# Minibinder variants against an Actinomycetes DUF3499 family protein

The starting design is an 88-residue helical minibinder that sits with its second helix against a DUF3499 family protein from Actinomycetes. All structures and binding effects described here are computed, not measured.

Target sequence: MERLCTKGRCKQPAEYSLTYDYEDKLAVLGPLSPQPESLAHDLCRKHAVGFVSPQGWQQLRHIDLTND

Starting binder sequence: SSAEIDARMKKYGVPPALKNKVLQVLSTVMLFAQPDGSFEPETAKRRVRNVLADVSPKNAKGIIRAARDYAKTDPGMDDGVAVLEDLL

Computed backbone of the complex, before any changes:
């Protein structure tokens, strides 16, 4: 099954995984996990690049956003 | 913090085994309550209902209340609070 971006009406393939760390208030963007995870959100490049963390949260990117 | 989520679960009688449900609800509303105008409240409501579809009505209500009370401490989550209140 192809994994798709979770945003609203987006039909793009997912390329990134977004998770939240509630202890440190971090929104973490990383590579798409090998398996779907219930605590992670799958995002396409557009929505990963455009993601804005909530006020008071930091954003951490552990990903290469290029298509080398 | 994790301890603040645990306290709110205890307040509303949510069993510790359902903590991942509370976390899924919170992460869902944070994703769809973006301050840049990409807010998608109907998608957020649908996703929360799906997360809670296998949970009893009593525990579902407790999970939503715990997530809402946690989100109320964070002004960046006001749109998420509104979604959760609409589900109650």
């Amino acid at each position: 099954m192809e994994r798709l971006c979770t945003k609203g009406r987006c039909k793009q393939p997912a390329e990134y995984s977004l998770t939240y760390d509630y202890e440190d208030k971090l929104a973490v963007l990383g590579p798409l996990s090998p398996q779907p995870e219930s605590l992670a959100h799958d995002l396409c490049r557009k929505h990963a690049v455009g993601f804005v963390s909530p006020q008071g949260w930091q954003q951490l990117r552990h990903i290469d956003l290029t298509n080398d | 913090s994790s301890a603040e989520i645990d306290a709110r679960m205890k307040k509303y009688g949510v069993p510790p085994a359902l903590k991942n449900k509370v976390l899924q609800v919170l992460s869902t509303v944070m994703l769809f309550a973006q301050p840049d105008g990409s807010f998608e409240p109907e998608t957020a409501k649908r996703r929360v209902r799906n997360v809670l579809a296998d949970v009893s009505p009593k525990n579902a209500k407790g999970i939503i209340r715990a997530a809402r009370d946690y989100a109320k401490t964070d002004p960046g989550m006001d749109d998420g609070v509104a979604v959760l209140e609409d589900l109650l």

Binder Ile5, Leu23, Leu26 and Tyr70 gather around target Tyr22, and binder Met30 lies against target Tyr20, Tyr22, Pro54 and Trp57. A more polar region centres on the target's Thr6–Arg9 loop, where binder Glu40 forms a salt bridge with Lys7 and binder Arg47 hydrogen-bonds to Thr6. Each trial modifies the baseline, meaning the best design so far.

## Trial 1: N20M/D36Y/E40K

Predicted affinity after N20M/D36Y/E40K stands below that of the baseline. Binder Asn20 and Asp36 only graze the target, but E40K reverses the charge facing target Lys7, so repulsion is a plausible cause. The variant has no reliable pose to confirm this, and the starting design stays.

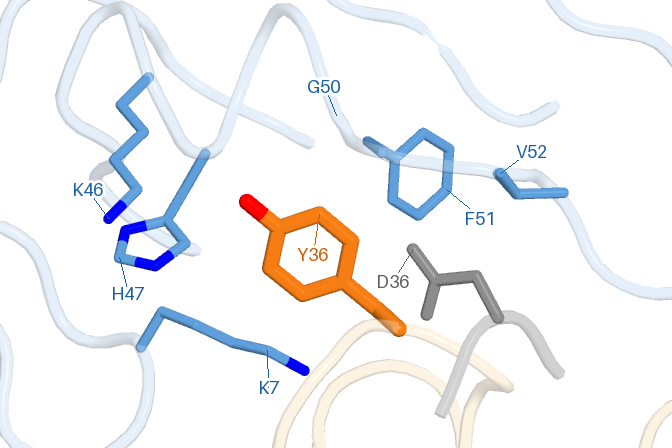
D36Y near target Lys7, Lys46, His47 and Gly50, with the old side chain gray, the new one orange and target residues blue. Throughout, dashed lines are the polar contacts of just the one model drawn; the discussion ignores those that don't recur across predictions.

## Trial 2: S27K/Y70M

The S27K/Y70M variant is predicted to bind less strongly than the baseline. Binder Ser27, in helix 2, fits against target Tyr20 and His41, where lysine may be too long. Y70M also removes an aromatic neighbour of target Tyr22. Without a dependable pose, both explanations are tentative.

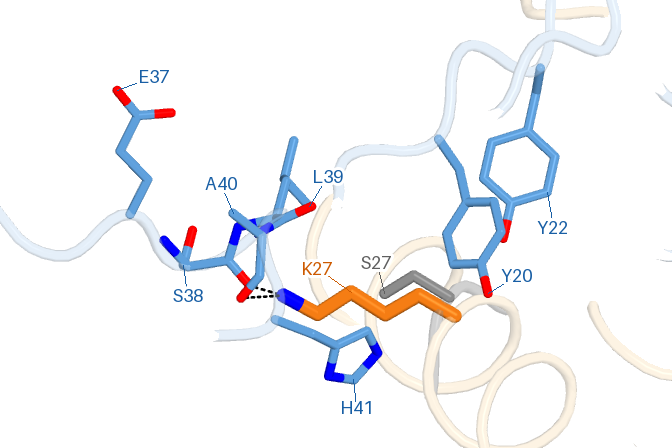
S27K beside target Tyr20, Tyr22 and His41.

## Trial 3: Q24L/Q34L/G76Y

Compared with the baseline, the binder carrying Q24L/Q34L/G76Y shows a computed loss of affinity. Leucine cannot reproduce the hydrogen bond from binder Gln34 to the target's Val52 backbone, and Tyr76 adds bulk to a binder loop near target Pro54. Either could hurt, as could replacing binder Gln24 beside target Ser38 and Leu39, but the variant's placement is uncertain.

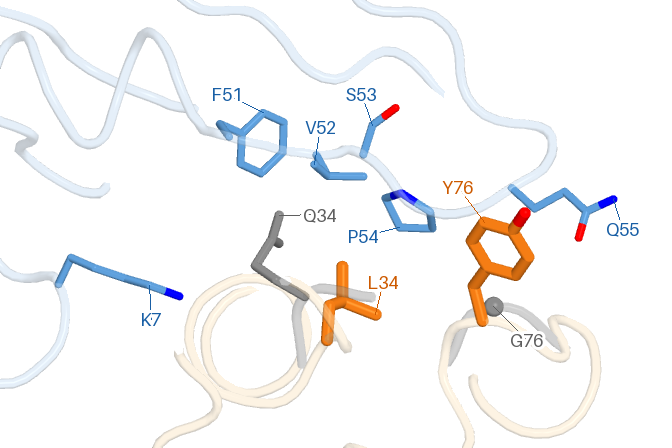
Q34L and G76Y near target Phe51, Val52, Pro54 and Gln55.

## Trial 4: Q24N/E40Q

Modelled affinity after Q24N/E40Q falls below the baseline's. Binder Gln40 lacks the charge to pair with target Lys7, and the shorter Asn24 may not reach target Ser38 and Leu39. No trustworthy pose emerges, and the two effects cannot be separated.

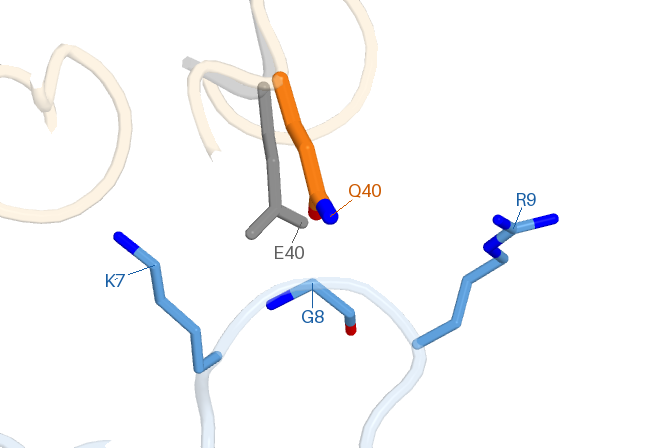
E40Q beside target Lys7, Gly8 and Arg9.

## Trial 5: Q24L/L26M

The Q24L/L26M variant is expected to bind about as strongly as the baseline. In binder helix 2, Leu24 keeps contact with target Leu39, and Met26 still rests on target Tyr22. Binder Glu40 loses its salt bridge, perhaps offset by new contacts elsewhere. The starting design remains the baseline.

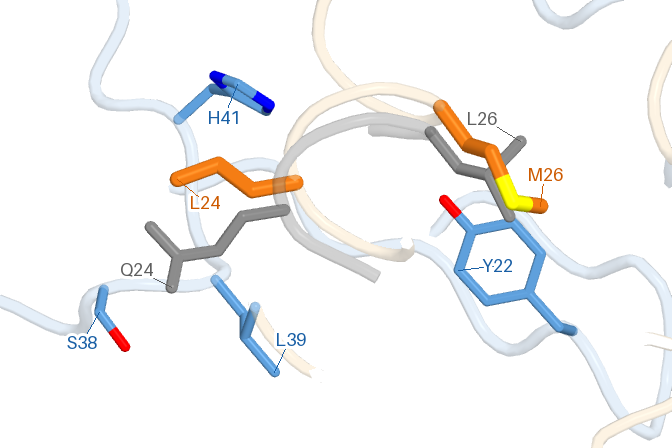
Q24L and L26M with target Tyr22, Ser38, Leu39 and His41.

## Trial 6: F32Q/S38D

Relative to the baseline, F32Q/S38D brings a predicted gain in affinity. Where binder Phe32 simply leans on target Lys7, Gln32 hydrogen-bonds to the target backbone at Thr6 and Gly8. Binder Ser38 hardly reaches the target, whereas Asp38 forms a salt bridge with target Lys46 and a hydrogen bond with target His47. Both seem suited to this polar, basic surface, though neither is tested alone. Target Lys7 also switches partners, from binder Glu40 to Asp36. Both substitutions are carried forward.

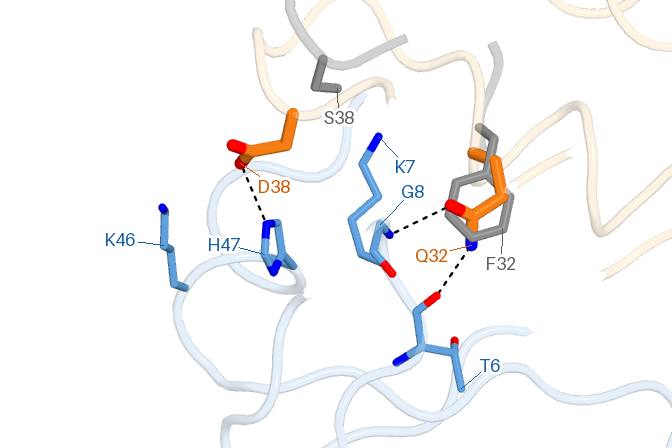
F32Q and S38D with target Thr6, Lys7, Gly8, Lys46 and His47.

## Trial 7: Q24R

Computed affinity after Q24R is level with that of the baseline. Binder Arg24 trades contact with target Leu39 for packing against target His41 and hydrogen bonds to the target's Ser38 and Ala40 backbone. The cost of immobilising a long, solvated side chain may cancel the benefit. Gln24 stays.

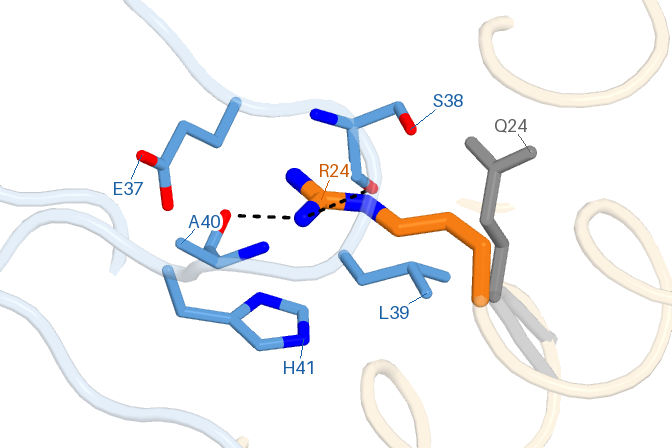
Q24R beside target Ser38, Leu39, Ala40 and His41.

## Trial 8: S2N/Q32R

The S2N/Q32R variant is modelled as binding less strongly than the baseline. Binder Asn2 still engages target Glu23, but Arg32 keeps only the bond to target Thr6, losing those to Lys7 and Gly8. Binder Asp38 also loses its bond to target His47. Glutamine appears to fit this target loop better, although S2N may contribute.

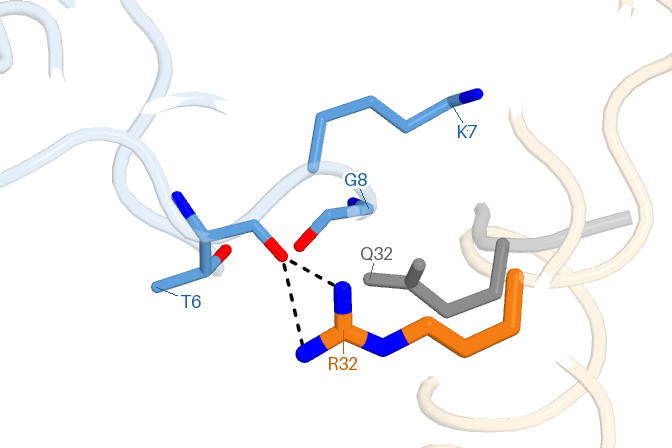
Q32R beside target Thr6, Lys7 and Gly8.

## Trial 9: A3R/D36P

Against the baseline, the binder carrying A3R/D36P shows no change in predicted affinity. Binder Arg3 makes no lasting contact. D36P exchanges the salt bridge to target Lys7 for packing against target His47, Gly50 and Phe51, while binder Gln34 loses its hold on target Phe51 and Val52. Gains and losses seem to balance, and neither substitution is kept.

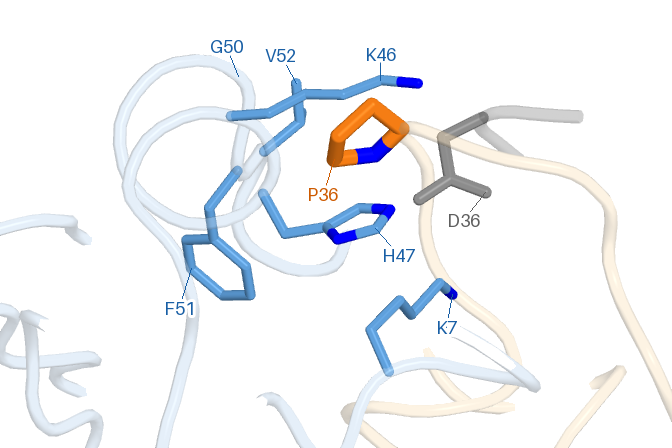
D36P near target Lys7, His47, Gly50 and Phe51.

## Trial 10: Q32T/Y70I/P75S

Predicted affinity after Q32T/Y70I/P75S is lower than the baseline's. Binder Thr32 and Ile70, both shorter and β-branched, lose touch with the target's Thr6–Gly8 stretch and Tyr22, respectively. A new hydrogen bond from binder Ser75 to target Gln55 apparently cannot compensate.

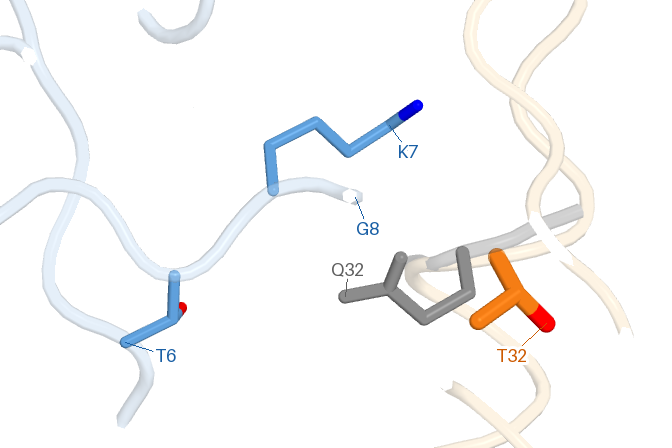
Q32T with target Thr6, Lys7 and Gly8.

## Trial 11: D38H/F39Q/P75S

The D38H/F39Q/P75S variant is expected to bind more weakly than the baseline. Binder His38 keeps neither of aspartate's links to target Lys46 and His47, while binder positions 39 and 75 stay at the fringe of the interface. Losing the carboxylate is the likeliest cause.

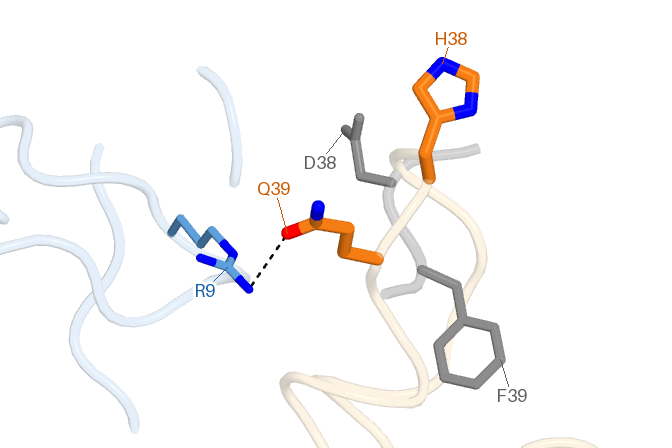
D38H and F39Q with target Arg9, the old binder laid onto the new pose.

## Trial 12: D74I

Compared with the baseline, the binder carrying D74I shows a computed gain in affinity. Binder loop residue Asp74 hydrogen-bonds to target Trp57 in the starting design but only brushes it in this baseline. Ile74 packs against that tryptophan, suggesting that covering the ring with a nonpolar side chain is worth more than a loosely placed charge. D74I is carried forward.

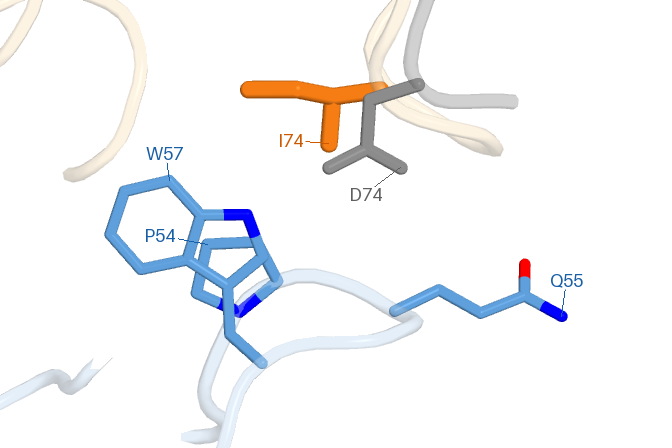
D74I beside target Pro54, Gln55 and Trp57.

## Trial 13: N20D/R47N

Modelled affinity after N20D/R47N stands below that of the baseline. Binder position 20 remains marginal. From helix 3, binder Arg47 lies against target Thr6 and bonds to its backbone, while Asn47 scarcely reaches it. That lost reach probably explains the decline.

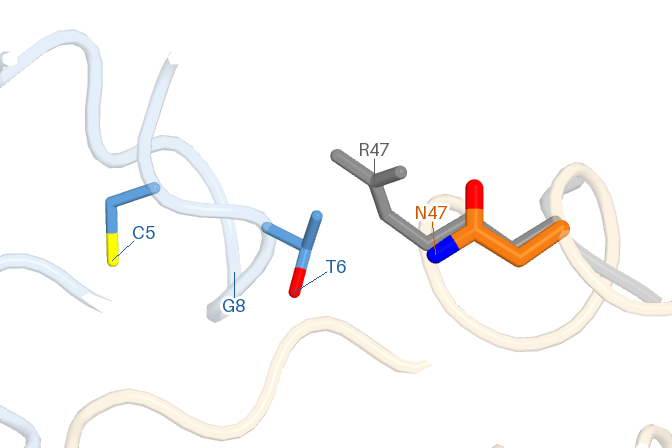
R47N near target Cys5, Thr6 and Gly8.

## Trial 14: L26Y/R47H

The L26Y/R47H variant is predicted to bind far less strongly than the baseline. Binder His47 keeps the bond to target Thr6 but loses the packing. Binder Tyr26 still meets target Tyr22, yet binder Met30 no longer does, and binder Leu23 leaves target Leu39. The larger ring may disturb this hydrophobic cluster, though the contacts do not fully explain so large a drop.

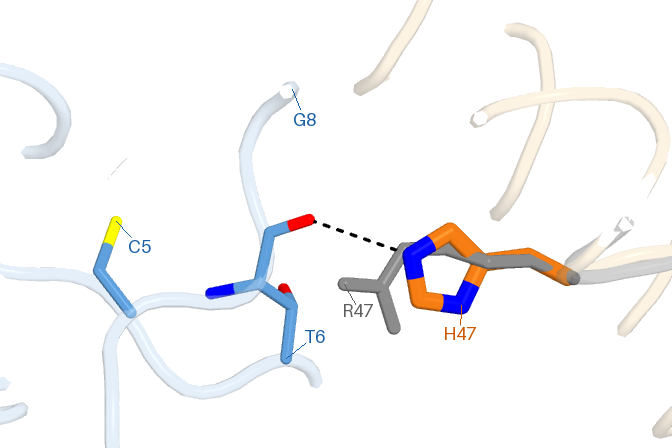
R47H near target Cys5, Thr6 and Gly8.

## Trial 15: A3S/S27G/Y70R

Relative to the baseline, A3S/S27G/Y70R gives a modelled gain in affinity. Binder Ser3 adds a hydrogen bond to target Glu23. Binder Gly27 gives up serine's contacts with target Tyr20 and His41 and bonds through its backbone to target Tyr22, perhaps letting helix 2 sit closer. Binder Arg70 replaces packing against target Tyr22 and Trp57 with a hydrogen bond to the Tyr22 backbone. No single substitution can be credited, and all three are carried forward.

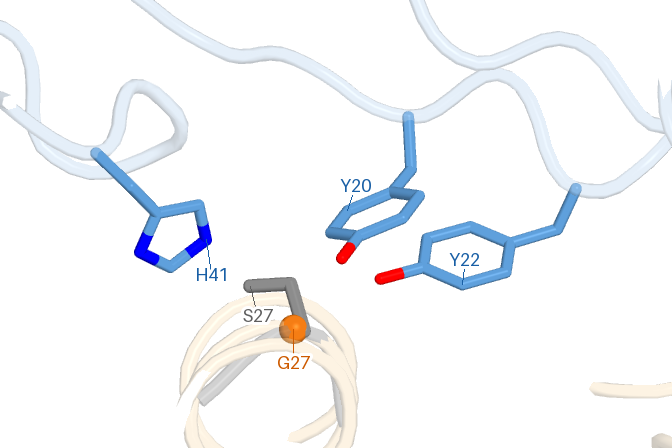
S27G beside target Tyr20, Tyr22 and His41.

## Trial 16: N20Q/M30V

Computed affinity after N20Q/M30V falls below the baseline's. Binder Met30 spans target Tyr20, Tyr22, Pro54 and Trp57, whereas Val30 reaches only Tyr20. Underfilling this patch probably outweighs the new hydrogen bond from binder Gln20 to target Ser38. The baseline stays.

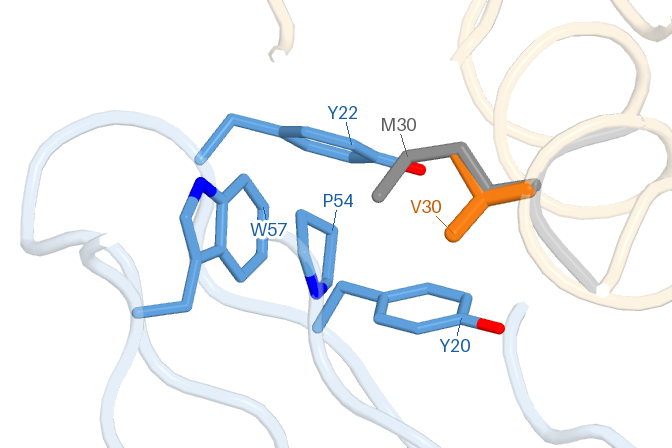
M30V among target Tyr20, Tyr22, Pro54 and Trp57.

## The overall best design

The best design comes from trial 15 and carries A3S/S27G/F32Q/S38D/Y70R/D74I. Its modelled interface is confident, and its predicted binding is far stronger than that of the starting design.

Final binder sequence: SSSEIDARMKKYGVPPALKNKVLQVLGTVMLQAQPDGDFEPETAKRRVRNVLADVSPKNAKGIIRAARDRAKTIPGMDDGVAVLEDLL

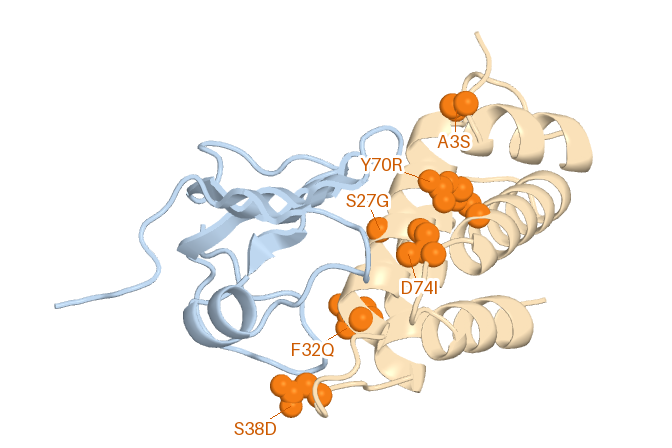
The whole final complex, with the target pale blue, the binder pale orange and side chains that differ from the start as orange spheres.

## What this target wants from a binder

The predictions favor nonpolar cover for target Tyr20, Tyr22, Pro54 and Trp57. The binder supplies it through a long, flexible Met30, aliphatic residues at 5, 23 and 26, and Ile74, the only gain isolated by a single substitution. Binder position 27 seems best kept small, with Ser3 and Arg70 offering hydrogen bonds at the edge of this patch.

On the target's Thr6–Arg9 loop and near its Lys46 and His47, the predictions favor polar partners of the right length: binder Gln32 and Arg47 for the exposed backbone, and acidic residues at 38 and 40 for the basic surface. Binder positions 24 and 36 appear to allow some variation.

Variants fare worse in the predictions when they put tyrosine at binder position 26 or lysine at 27, shorten 30 or 47, replace Gln32, make 34 nonpolar, or remove the acid at 38 or 40. Each of these changes comes with other substitutions, so these cautions are inferences.